User: The target is a bacterial cyclic nucleotide-binding domain-containing protein.

Target sequence: MVSIEWLKETELFKGLKEDQLKTLLLLSAAQSFPEGKTIFNQGGEAAHLYILIQGSVDLTVKAQEQIDFMTSKIEKEGAVFGTAALMESYRYNVTATCLKPSKVLIIEADPLRRAMEKDPEMGMEVMRKLATIYFNRLNELRSGVSNLLKIFKIKMP

Starting minibinder: HNPNAYFRVRIRKGEWTIIVYFDRKGNLVVYIEKNGKLVAEKKPGELSEEQVQDIIDQLEEVEKSL

The two are predicted to dock like this:
């Protein structure tokens, strides 16, 4: 059962007040997905934000017509994905696929954004956490590409 | 060793796919698939110069977008 206590320990909602967490709980529902299920596709309308309760979800980016990456594996309880739901243009920029049976909390994006607009302190805190998450994910991707280039250019015959 | 060892790149060319990542010891691993099935595991030195240059070109294009 998802609770206010559980939400307050999640990556995106740490530091929110009890009444803010109650609002979030009302906007959310738990759902299970089987292994191999695609939860959302890159380019799709970002109608939902997701938080992992249990399982493993792979984030994949198609960067070019013929190249894509597996850039993030979401396995930590309370980790957030589908965060494009909070960013213009509100379209998913990755594909999310279950690597094993997974249970997630689904939060409706429109009501969440409206709640953040009505409560700017909540909005600031959520967006501060989101900015950090994106910064870390960008650095991981950049580092991965850079390391591959270094190896191919320096250590290849 | 790269702490983000999960990172891997898939490069598709016709019916062939090249998958590149670092293993747990930091060694570069190249998998080659044909129509989605693994057909080879190679060291980087076993790739042709054209294959290596193609990988470099694709990765550089991605790096520009980051």
């Amino acid at each position: 059962m998802v609770s206010i206590e559980w939400l307050k320990e999640t990556e995106l909602f740490k530091g929110l007040k009890e009444d803010q967490l109650k609002t979030l709980l009302l906007l959310s529902a738990a759902q299970s997905f089987p292994e191999g299920k695609t939860i959302f596709n890159q380019g799709g309308e970002a109608a939902h934000l997701y938080i992992l309760i249990q399982g493993s979800v792979d984030l994949t980016v198609k960067a070019q017509e013929q190249i894509d990456f597996m850039t993030s594996k979401i396995e930590k309880e309370g980790a957030v994905f589908g965060t494009a739901a909070l960013m213009e243009s509100y379209r998913y920029n990755v594909t999310a696929t279950c690597l094993k049976p997974s249970k997630v909390l689904i939060i409706e994006a429109d009501p969440l954004r409206r709640a953040m607009e009505k409560d700017p302190e909540m909005g600031m805190e959520v967006m501060r956490k989101l900015a950090t998450i994106y910064f870390n994910r960008l650095n991981e991707l950049r580092s991965g590409v850079s390391n591959l280039l270094k190896i191919f250019k320096i250590k290849m015959p | 060793h790269n702490p983000n060892a999960y990172f891997r790149v898939r490069i598709r060319k016709g019916e062939w796919t090249i998958i590149v990542y670092f293993d747990r010891k930091g060694n570069l691993v190249v998998y080659i698939e044909k129509n989605g099935k693994l057909v080879a595991e190679k060291k980087p030195g076993e790739l042709s110069e054209e294959q290596v240059q193609d990988i470099i070109d694709q990765l550089e294009e991605v790096e520009k977008s980051l």

Expert: None of these binders has been made or assayed, so every structure and binding effect is a prediction.

User: What does the replacement F22I do to the binder?

Expert: Predicted binding is stronger, and this variant becomes the parent sequence. On the binder's second strand, F22 lies against target N147, L148 and I151. I22 keeps only L148, while binder L28 also reaches L148 and binder P3 gains a backbone hydrogen bond to target K73. The smaller side chain may let the sheet settle better against the target helix.

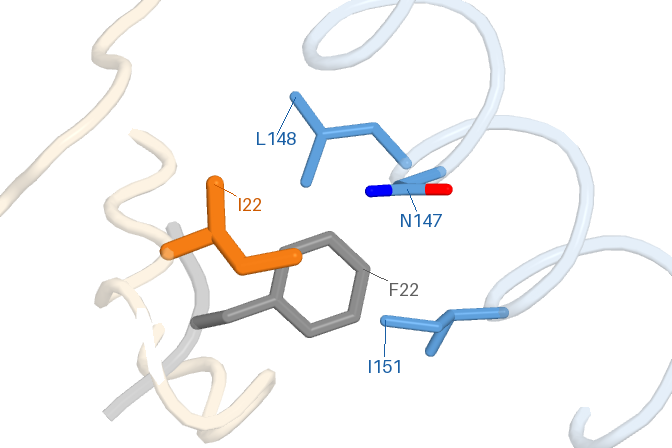
F22I beside target N147, L148 and I151, with the old side chain gray, the new one orange and target residues blue. Here and below, any dashes link polar atoms that lie close in one sampled model; the discussion ignores those that don't recur across predictions.

User: What about I55V?

Expert: It ranks about the same, so I55 stays. Either side chain reaches from the binder's helix to target F152, suggesting that the extra methyl group adds little.

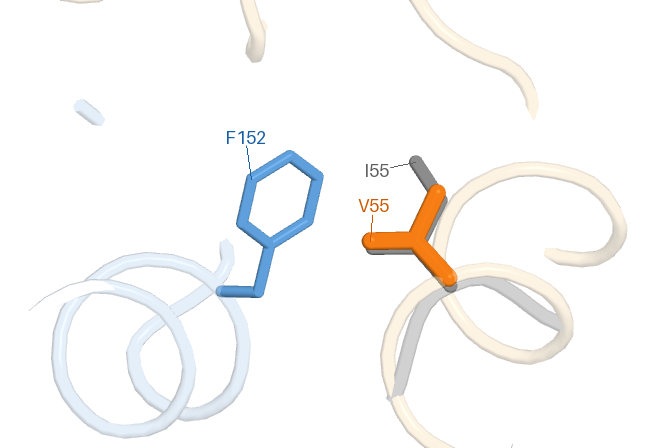
I55V beside target F152.

User: And its neighbor, with I56W?

Expert: Predicted binding is far weaker. I56 rests against target F152 and K153, whereas the tryptophan variant cannot be placed reliably on the target. The large ring may not fit, though there are no dependable new contacts to confirm that.

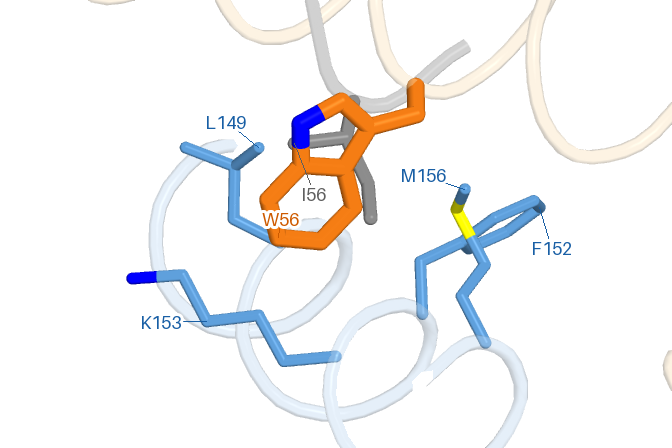
I56W with target L149, F152, K153 and M156.

User: How does R8K fare?

Expert: It is predicted to impair binding. Lysine preserves the first strand's backbone pairing with target M70 but loses arginine's salt bridge to target D58. The bridge from binder R10 to target D68 also disappears. Positive charge alone seems insufficient, perhaps because arginine's reach and broad tip matter here.

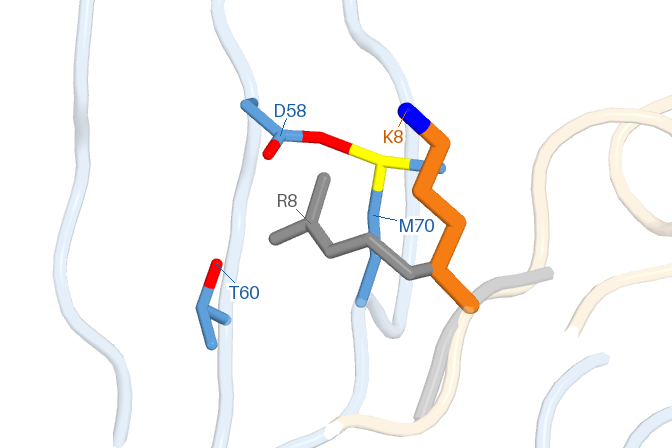
R8K with target D58, T60 and M70.

User: What happens with L47Q?

Expert: This variant ranks far lower. L47, in a binder loop, only grazes target F152, and glutamine yields no trustworthy model of the complex. So slight a contact does not explain the drop; leucine might instead support the binder's own fold.

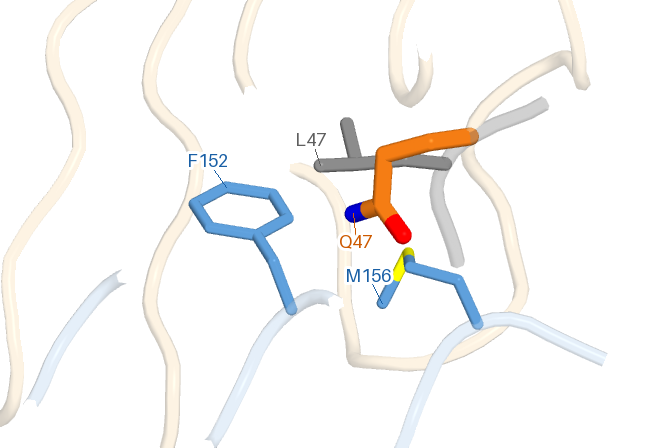
L47Q near target F152 and M156.

User: What is the effect of F7W?

Expert: It is predicted to impair binding severely. From the first strand, F7 nestles among target F69, M70, L141, G144, V145 and L148. With tryptophan, no convincing bound arrangement emerges, possibly because this largely hydrophobic pocket cannot accommodate the double ring.

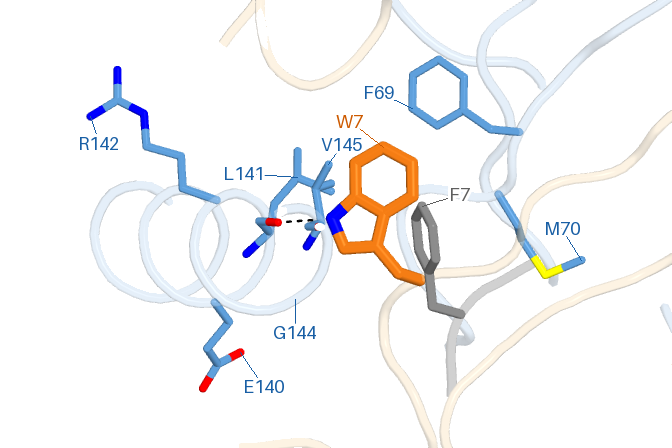
F7W among target F69, M70, L141, G144 and V145.

User: And R24Y?

Expert: Predicted binding is weaker. The binder's loop residue R24 just brushes target E75, and tyrosine finds no lasting contact. Losing a positive charge near an acidic residue could matter, but the contacts offer little evidence.

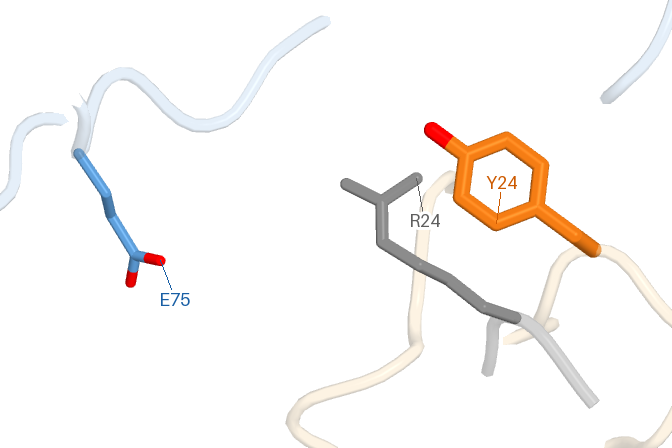
R24Y near target E75.

User: Back at binder position 7, what does F7I do?

Expert: It ranks much lower. Isoleucine retains target L141, G144 and V145 and picks up T71, but loses F69, M70 and L148. Binder V20 and L28 also lose touch with target L148. A short, branched side chain apparently cannot fill the pocket as the flat ring does.

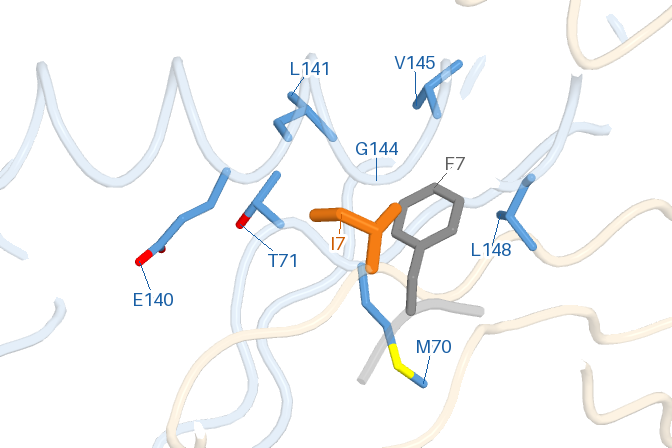
F7I among target M70, T71, L141, G144, V145 and L148.

User: How about F7Y?

Expert: Predicted binding is much weaker, so F7 stays. Tyrosine keeps target F69 and G144 and forms a hydrogen bond to the E140 backbone, but gives up M70, L141, V145 and L148. Together, the replacements here suggest a pocket matched to phenylalanine's size, shape and nonpolar tip.

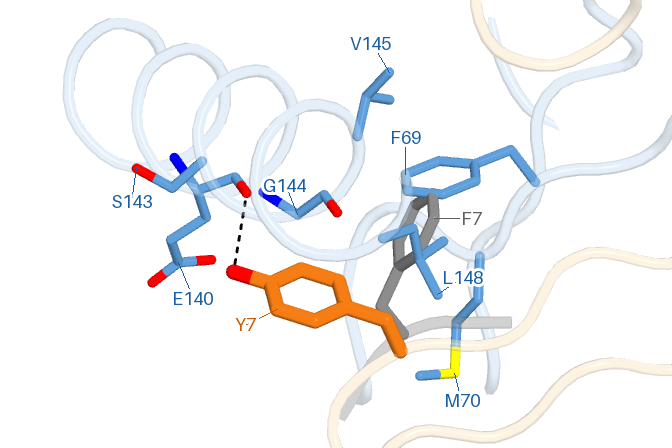
F7Y among target F69, E140, G144, V145 and L148.

User: What does E60D change?

Expert: The variant ranks lower. On the binder's helix, E60 lies against target L149 and forms a salt bridge with K153. Aspartate hardly reaches either, probably because it carries the same charge on a shorter chain.

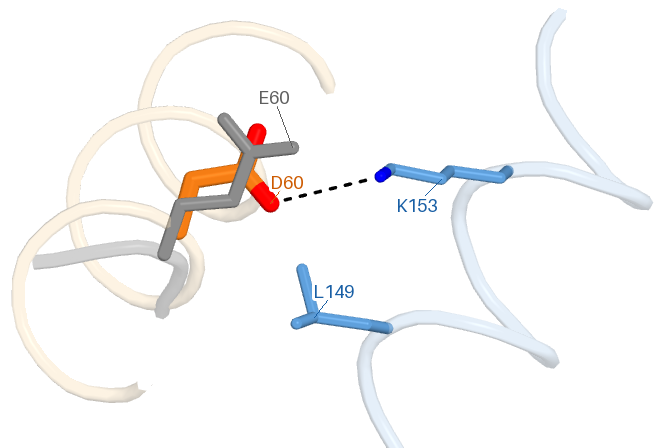
E60D with target L149 and K153.

User: And Q58A?

Expert: Predicted binding is far stronger, and Q58A joins F22I in the parent sequence. Alanine touches target I67 as glutamine does, so the contact changes lie elsewhere. Binder E61 now meets target Q64 and I67, and binder L66 meets target F69, although binder E63 loses target V145 and L149. Small, helix-favoring alanine may let the helix lean toward the target's strand.

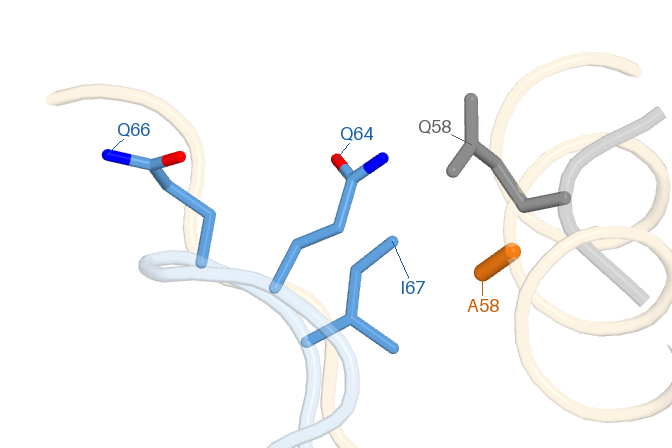
Q58A with target Q64, Q66 and I67.

User: How does V52I compare with that parent sequence?

Expert: Predicted binding is essentially unchanged, and V52 is retained. Both residues contact target F152 from the binder's helix, and the added methyl group finds no new partner.

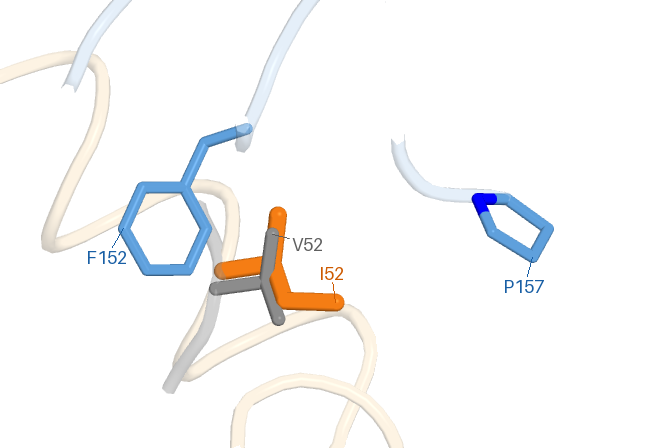
V52I near target F152 and P157.

User: What about V20M?

Expert: This replacement is predicted to impair binding. Like valine, methionine reaches from the second strand to target L148 and F152. Nearby packing increases, but binder R8 loses its salt bridge to target D58, and binder V9 loses target F69. The longer side chain may nudge the first strand out of position.

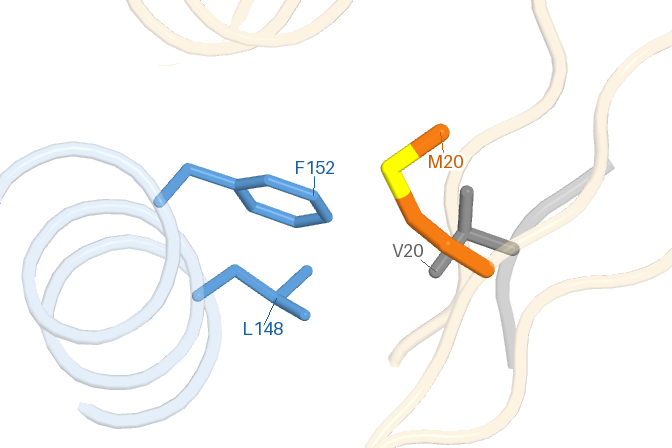
V20M with target L148 and F152.

User: What happens with L66V?

Expert: The ranking hardly moves, so L66 stays. At the binder's C-terminus, valine keeps target F69 and L141 but drops R142. New contacts from binder E63 to target V145 and from binder S65 to target F69 may compensate.

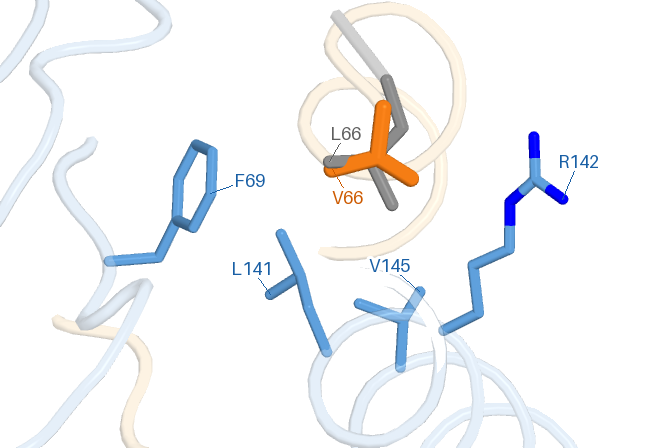
L66V with target F69, L141, R142 and V145.

User: And L28A?

Expert: It is predicted to improve binding and enters the parent sequence. On the third strand, L28 presses against target L148, I151 and F152, whereas alanine only skims L148 and I151. Meanwhile, binder I22, P44 and E63 gain contacts with target N147, I151 and V145, respectively. Removing bulk may let the surrounding residues fit more closely.

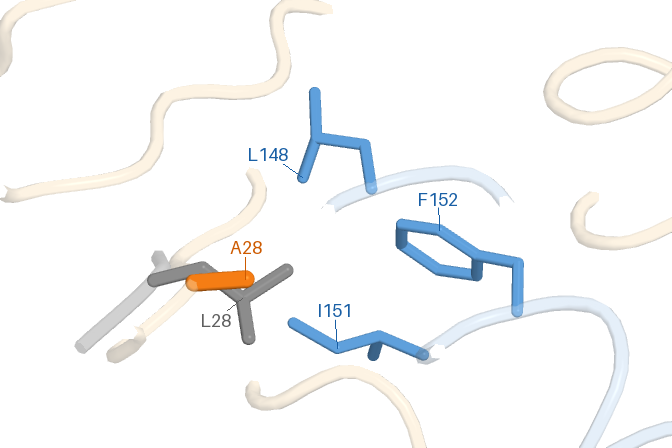
L28A with target L148, I151 and F152.

User: What does I55V do in this parent sequence?

Expert: Once again, predicted binding is about the same, and I55 is kept. Valine maintains isoleucine's contact with target F152, so the tolerance holds in both backgrounds.

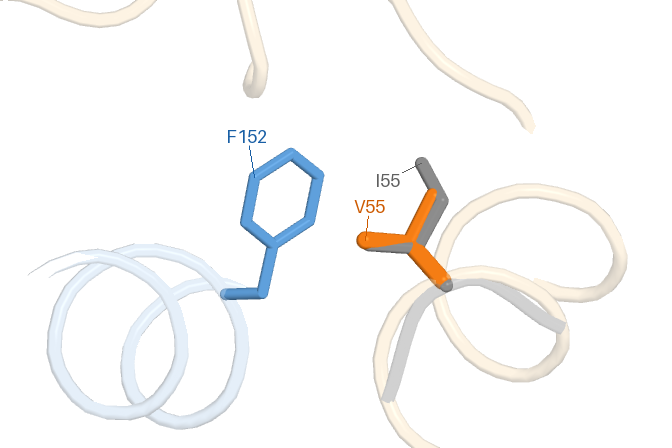
I55V next to target F152.

User: How does R12N fare?

Expert: It ranks about level with the parent sequence and is not carried forward. Asparagine loses arginine's packing against target Q66 and its salt bridge to D68, but keeps the backbone hydrogen bond with Q66. At this end of the first strand, backbone pairing seems to matter more than the side chain.

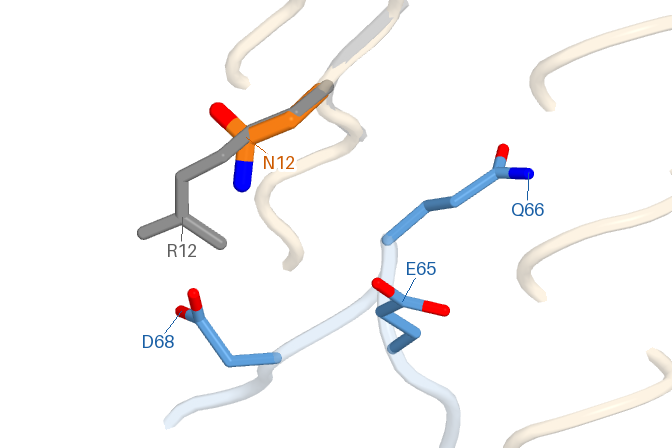
R12N with target E65, Q66 and D68.

User: Which variant ranks highest overall?

Expert: F22I/L28A/Q58A, which ranks far above the start and has a confidently predicted interface.

Its sequence: HNPNAYFRVRIRKGEWTIIVYIDRKGNAVVYIEKNGKLVAEKKPGELSEEQVQDIIDALEEVEKSL

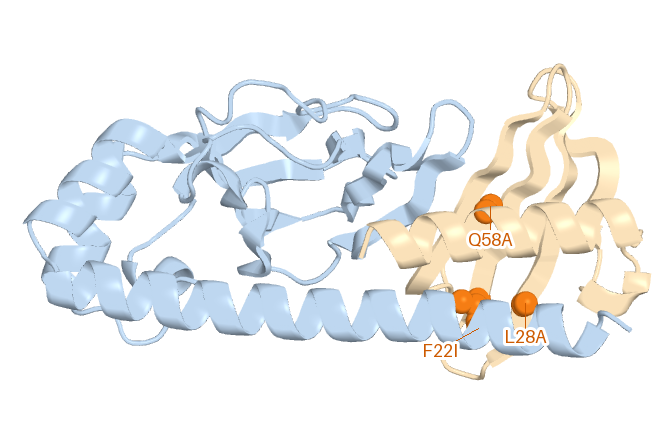
The final complex, with the target pale blue, the binder pale orange and the side chains of F22I/L28A/Q58A as orange spheres.

User: What does this target want from a binder?

Expert: The predictions favor a strand that pairs with the target backbone at M70, D68 and Q66, through binder positions 8, 10 and 12. On that strand, they favor phenylalanine at 7, in the pocket between target F69 and the helix bearing L141, G144, V145 and L148. Aliphatic binder residues V20, I22, V52, I55, I56 and L59 cover the target helix around L148, L149 and F152, with leucine preferred to glutamine at binder position 47.

For salt bridges, reach appears to matter: arginine at binder position 8 for target D58, and glutamate at 60 for target K153. Arginine is also preferred to tyrosine at binder position 24, where it pairs with target E140 in the final model.

Smaller side chains are favored at binder positions 22, 28 and 58, with isoleucine at the first and alanine at the others, while 12, 52, 55 and 66 tolerate the replacements tried. The predictions argue against tryptophan, tyrosine or isoleucine at 7, shorter charged residues at 8 and 60, and the added bulk of methionine at 20 or tryptophan at 56.